# Reshaping a nanobody against the thioesterase THEM4

The surface this nanobody covers is a strand of its target and the loop that follows, a stretch with both charged and greasy side chains. The target is acyl-coenzyme A thioesterase THEM4 from an unclassified Elusimicrobiota bacterium, possibly just one domain of it.

Target sequence: MSRKARRWRSFLTLPLRMRGGRKESLMANVVNAAPPEVTVPDSWKPAKPFDAFDTVGQFIPHAVTDDRLLVRYFQDETGALKTWAWFGPGAEGAPGRVHGGSVSAMLDEVLGAAVWMTGMPVVTVTLKIRYRHPLPVGTICDIETTIERMTAKRAVVTGVLTARGGKAIAEAEALYFRLPDSELPPGLDAILARRRAQ

Starting nanobody: QVQLQESGGGLVQPGGSLRLSCAASGSISDFNFIGWYRQAPGKQRELVAAIVGGSQLTYADSVKGRFTISRDNAKNTVYLQMNSLKPEDTAVYYCTANYPDSDDEYWGQGTQVTVSS

Numbering runs sequentially along each chain, without an antibody scheme. All structures and binding outcomes here are computed predictions, not measurements.

At the start, the binder's Phe33 lies across target Glu148, Arg149 and Met150, while its CDR3 loop follows the target from Arg149 to Lys153. Each design makes one edit to the parent, the best binder so far.

## Design 1: position 105

Glutamine in place of Glu105 is computed to be strongly unfavorable. The CDR3 glutamate rests against target Thr151, whereas the variant has no reliable docking. Since the side chains are similar in size, the lost negative charge probably matters beside this basic stretch.

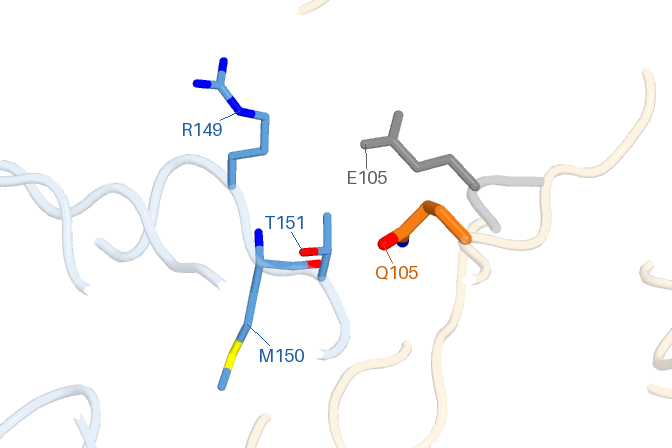
Glutamine replaces Glu105 near target Arg149, Met150 and Thr151, with the old side chain gray, the new one orange and target residues blue. These views use one predicted model apiece and draw its polar contacts as dashes; the text follows the consensus of the predictions, so the two can differ.

## Design 2: position 54

Lysine in place of Gly54, in CDR2, is computed to be favorable. Glycine only grazes target Gln198, but lysine lies against both Ala197 and Gln198, so its reach seems useful. This becomes the parent.

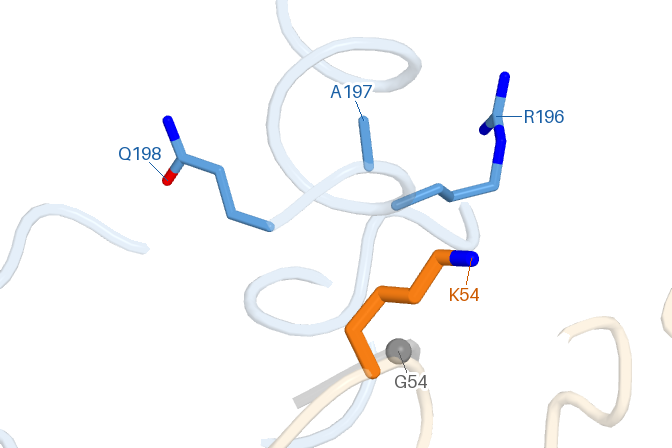
Lysine replaces Gly54 beside target Arg196, Ala197 and Gln198.

## Design 3: position 52

With aspartate in place of Val52, the computed effect is strongly unfavorable. This CDR2 valine nestles against target Ile147, and the variant cannot be placed with confidence. Burying a charge against a hydrophobic neighbor is the likely cost.

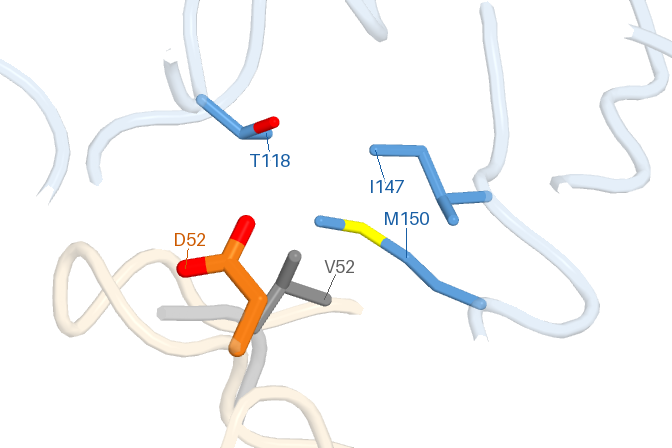
Aspartate replaces Val52, overlaid on the parent's pose, near target Thr118, Ile147 and Met150.

## Design 4: position 99

Leucine in place of Tyr99 is computed to be favorable. Both only brush target Ala152, but the binder's Asn98 now meets target Met150. An aliphatic residue may let CDR3 settle better than a ring does. Leucine joins Lys54 in the parent.

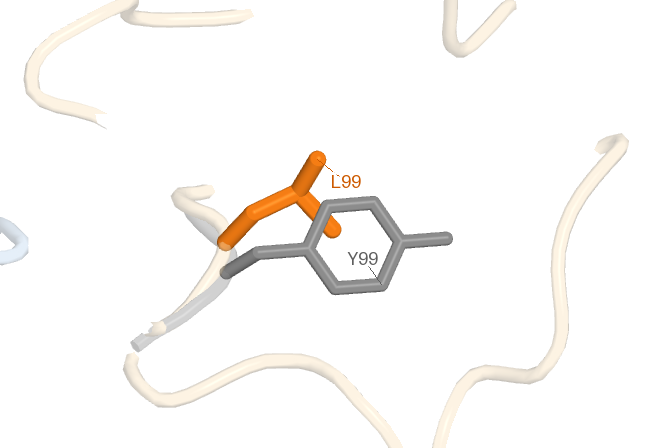
Leucine replaces Tyr99, with no target residue near enough to draw.

## Design 5: position 99

Isoleucine in place of Leu99 is computed to be neutral. Contact with target Ala152 remains marginal, and a salt bridge between binder Glu105 and target Arg154 disappears without evident cost. Leucine stays.

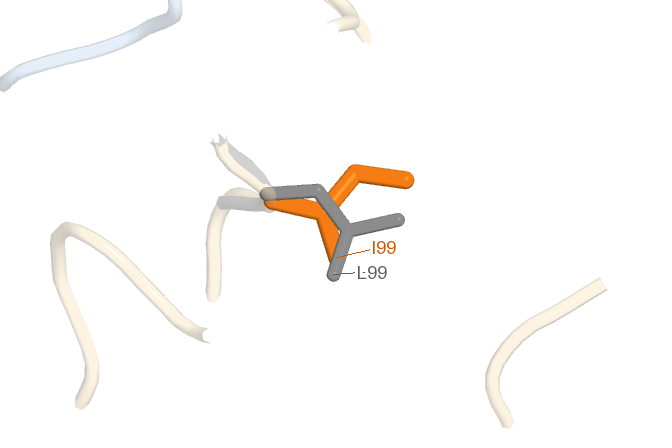
Isoleucine replaces Leu99, with no target residue within drawing range.

## Design 6: position 55

Threonine in place of Ser55 makes no real computed difference. Either CDR2 residue merely skims target Thr78 and Gln198, so the added methyl apparently has little to touch. The parent keeps serine.

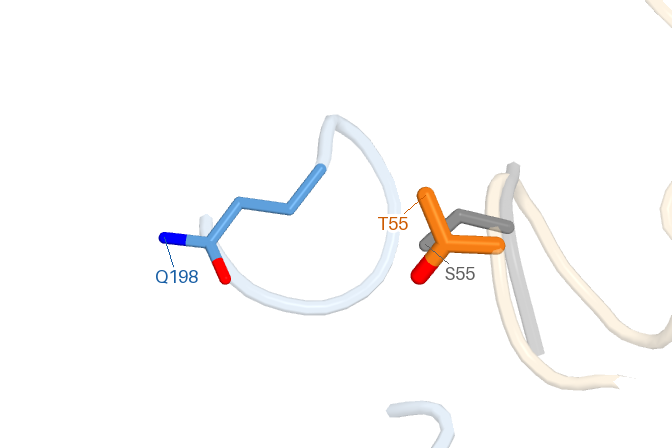
Threonine replaces Ser55 near target Gln198.

## Design 7: position 58

For asparagine in place of Thr58, the computed outcome is favorable. Threonine hardly reaches target Thr146 and Ile147, while asparagine hydrogen bonds to the Ile147 backbone. That new link between CDR2 and the strand plausibly explains the gain, and it is carried forward.

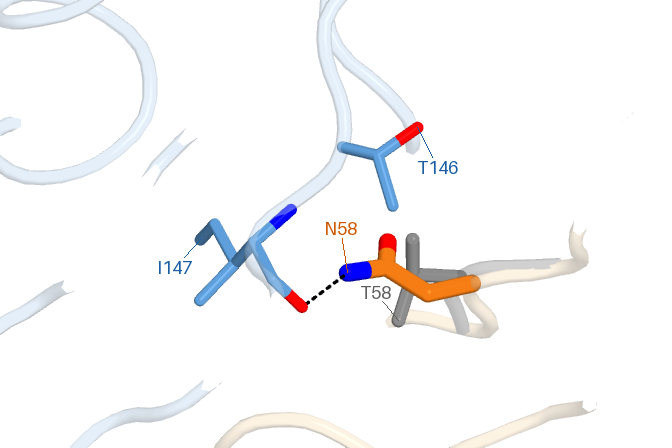
Asparagine replaces Thr58 beside target Thr146 and Ile147.

## Design 8: position 98

Serine in place of Asn98 is computed to be neutral. It preserves the hydrogen bond to target Arg149 and the contact with Thr151, but loses Met150. Binder Asp103 also drops its bond to the target's Ala152 backbone. A small polar group seems sufficient here, though asparagine is retained.

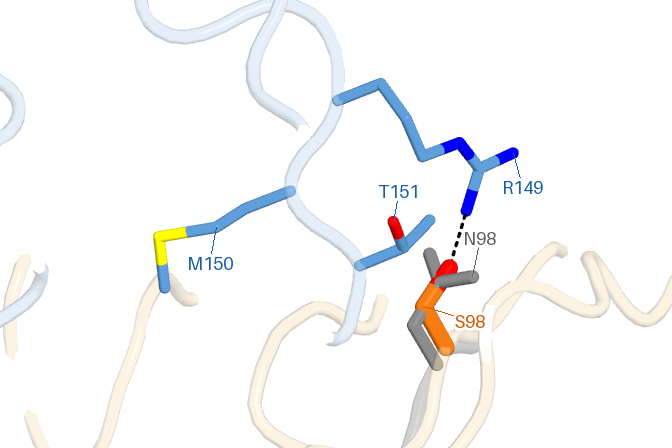
Serine replaces Asn98 next to target Arg149, Met150 and Thr151.

## Design 9: position 105

On the current parent, glutamine in place of Glu105 is again computed to be strongly unfavorable. Glutamate now forms a salt bridge with target Arg149, which glutamine scarcely touches. Binder Thr96 loses that arginine too, and binder Asn32 loses its bond to the target's Thr151 backbone. A new salt bridge from binder Asp103 to target Arg154 does not compensate, suggesting that the charge at 105 anchors its surroundings.

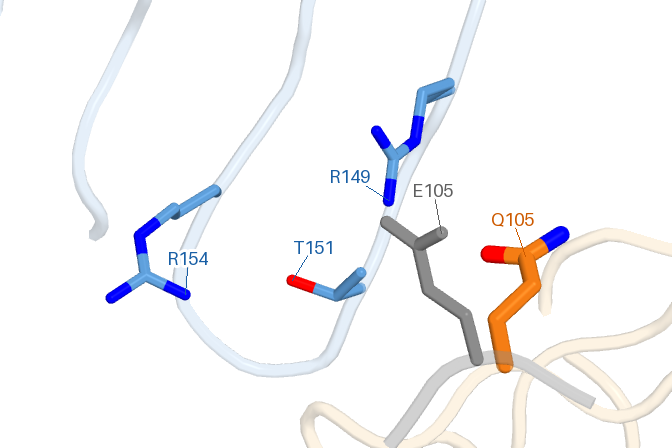
Glutamine replaces Glu105 near target Arg149, Thr151 and Arg154.

## Design 10: position 99

Restoring tyrosine in place of Leu99 is computed to be unfavorable. Its own contact with target Ala152 remains faint. Elsewhere, binder Val52 trades target Met150 for Thr118, and the hydrogen bonds from binder Asn32 and Thr96 to target Thr151 and Arg149, respectively, vanish. The ring's effect looks indirect.

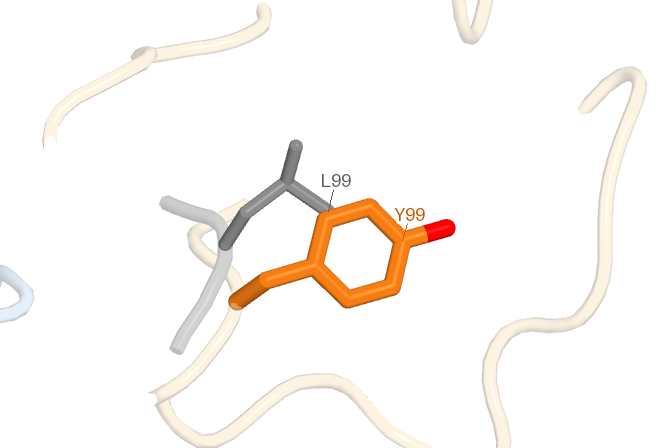
Tyrosine replaces Leu99, with no target residue close enough to show.

## Design 11: position 102

With aspartate in place of Ser102, the computed result is essentially unchanged. This CDR3 position bonds to target Ala152 backbone to backbone, which either residue can do. Binder Asp103 gains a salt bridge to target Arg154 without clear benefit, and serine stays.

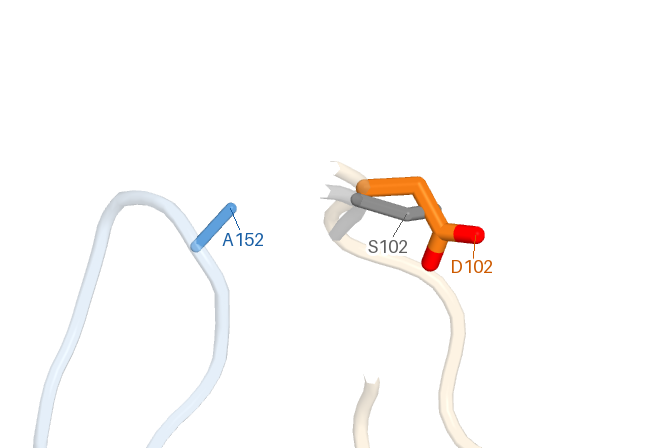
Aspartate replaces Ser102 beside target Ala152.

## Design 12: position 32

Histidine in place of Asn32, in CDR1, is computed to be unfavorable. It keeps the contact with target Met150 and the bond to the Thr151 backbone. However, binder Val52 loses target Met150 and binder Thr96 loses target Arg149, despite gains for the binder's Asp103 and Glu105. The larger ring may nudge the nanobody out of position.

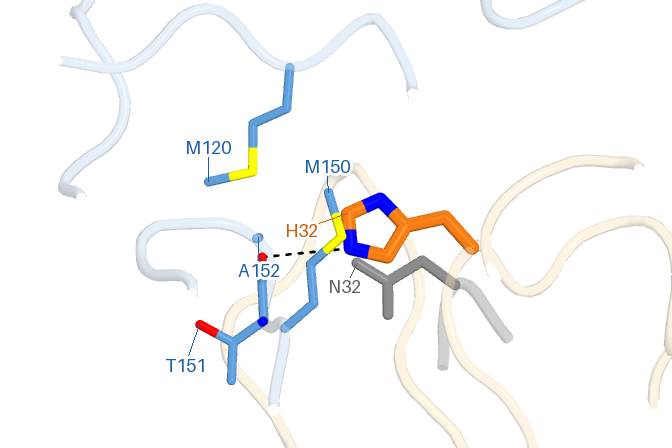
Histidine replaces Asn32 among target Met120, Met150, Thr151 and Ala152.

## Design 13: position 98

The computed effect of tyrosine in place of Asn98 is strongly unfavorable. Asparagine fits against target Arg149, Met150 and Thr151, whereas tyrosine yields no trustworthy arrangement. Given that serine is tolerated, the ring is probably too bulky.

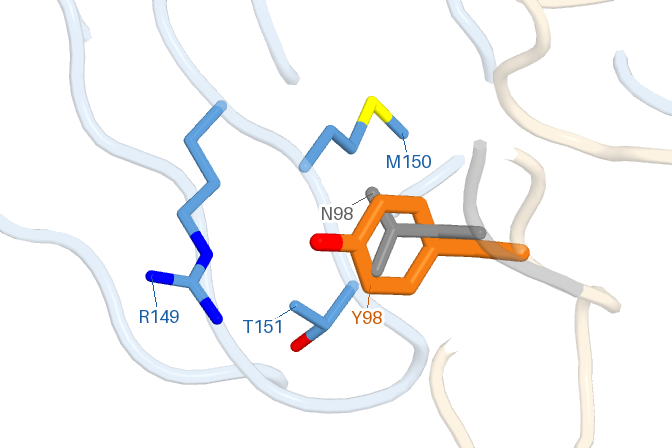
Tyrosine replaces Asn98 near target Arg149, Met150 and Thr151.

## Design 14: position 103

Tyrosine in place of Asp103 is computed to be highly unfavorable. The CDR3 aspartate hydrogen bonds to target Thr151 and the backbone of Ala152 and Lys153. With tyrosine, the docking is uncertain. A compact carboxylate can gather closely spaced hydrogen bond donors, which a long aromatic side chain presumably cannot.

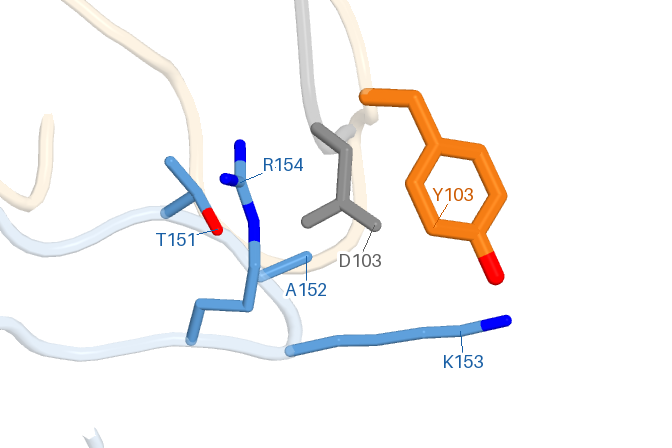
Tyrosine replaces Asp103, overlaid on the parent's pose, by target Thr151, Ala152, Lys153 and Arg154.

## Design 15: position 98

For arginine in place of Asn98, the computed outcome is strongly unfavorable. No dependable binding mode emerges to replace asparagine's hydrogen bond with target Arg149. Size is again the likely problem, perhaps worsened by repulsion between the arginines.

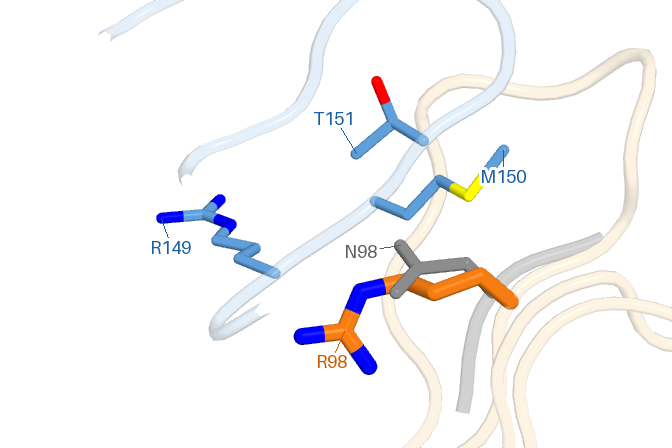
Arginine replaces Asn98 near target Arg149, Met150 and Thr151.

## Design 16: position 58

Serine in place of Asn58 is computed to be neutral. It also bonds to the target's Ile147 backbone, although binder Phe33 loses contact with that residue. Threonine has a hydroxyl too, so its branching may be what prevents the bond. Asparagine remains.

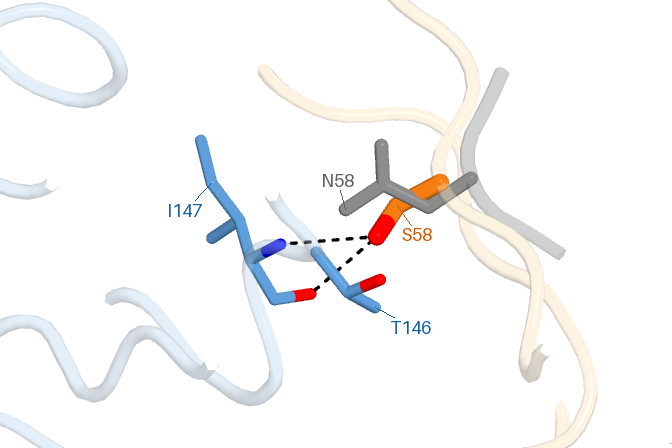
Serine replaces Asn58 beside target Thr146 and Ile147.

## Design 17: position 54

Leucine in place of Lys54 is computed to be unfavorable. It still lies against target Ala197 and Gln198, but binder Asn32 and Val52 lose target Met150, and binder Thr96 loses its bond to target Arg149. Filling this space seems insufficient, and lysine's flexibility or charge may matter too.

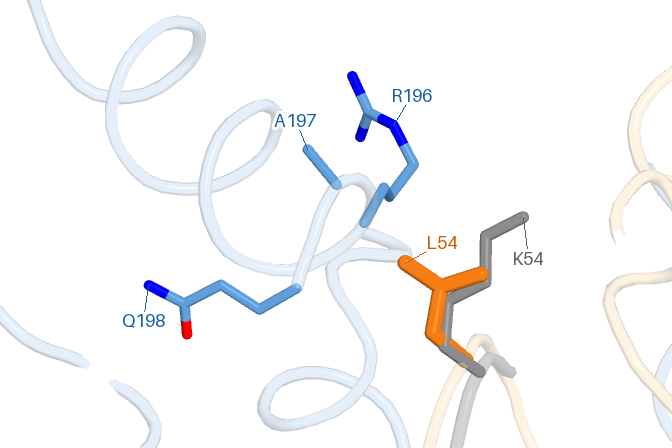
Leucine replaces Lys54 beside target Arg196, Ala197 and Gln198.

## Design 18: position 56

With leucine in place of Gln56, the computed result is unfavorable. Both CDR2 side chains rest on target Gly79 and Ala80, so the contacts do not explain the difference. Glutamine stays.

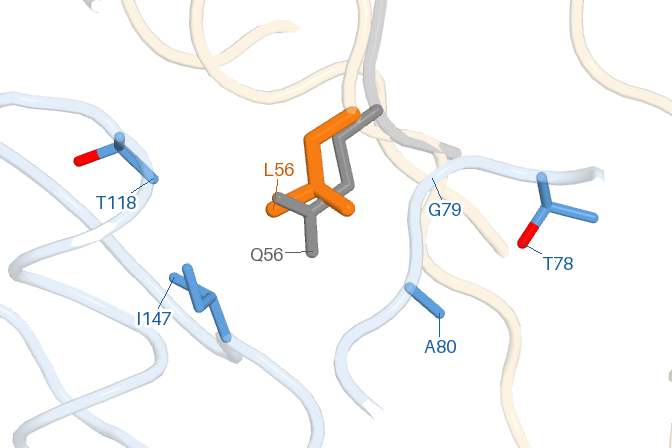
Leucine replaces Gln56 near target Thr78, Gly79, Ala80, Thr118 and Ile147.

## The resulting nanobody

Design 7 is the best overall, carrying Lys54, Asn58 and Leu99. Together these edits are computed to be strongly favorable relative to the start, though confidence in the predicted interface is only moderate.

Final sequence: QVQLQESGGGLVQPGGSLRLSCAASGSISDFNFIGWYRQAPGKQRELVAAIVGKSQLNYADSVKGRFTISRDNAKNTVYLQMNSLKPEDTAVYYCTANLPDSDDEYWGQGTQVTVSS

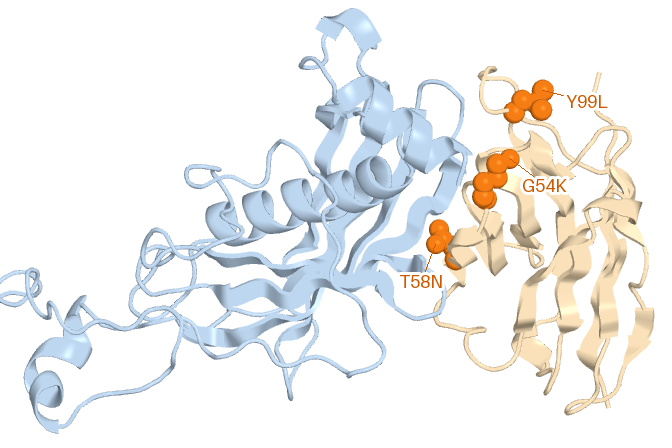
The final complex, with the target pale blue, the binder pale orange and the changed side chains as orange spheres.

## What this target wants

The predictions favor a binder that grips the target from Ile147 to Lys153. In CDR3, that means acidic Glu105 facing target Arg149, compact Asp103 against the following loop, and a small polar residue, asparagine or serine, at 98. Binder Phe33 and Val52 provide hydrophobic cover for target Ile147 and Met150.

Around this core, they favor asparagine or serine at binder position 58 to bond with the target backbone, lysine at 54, glutamine at 56, asparagine at 32, and leucine or isoleucine at 99. Positions 55 and 102 tolerate the modest swaps tried.

Above all, the predictions argue against neutralizing Glu105, putting aspartate at 52, or adding bulk at 98 or 103. Leucine at 54 or 56, histidine at 32 and tyrosine at 99 carry smaller predicted penalties, even though each preserves its local contacts.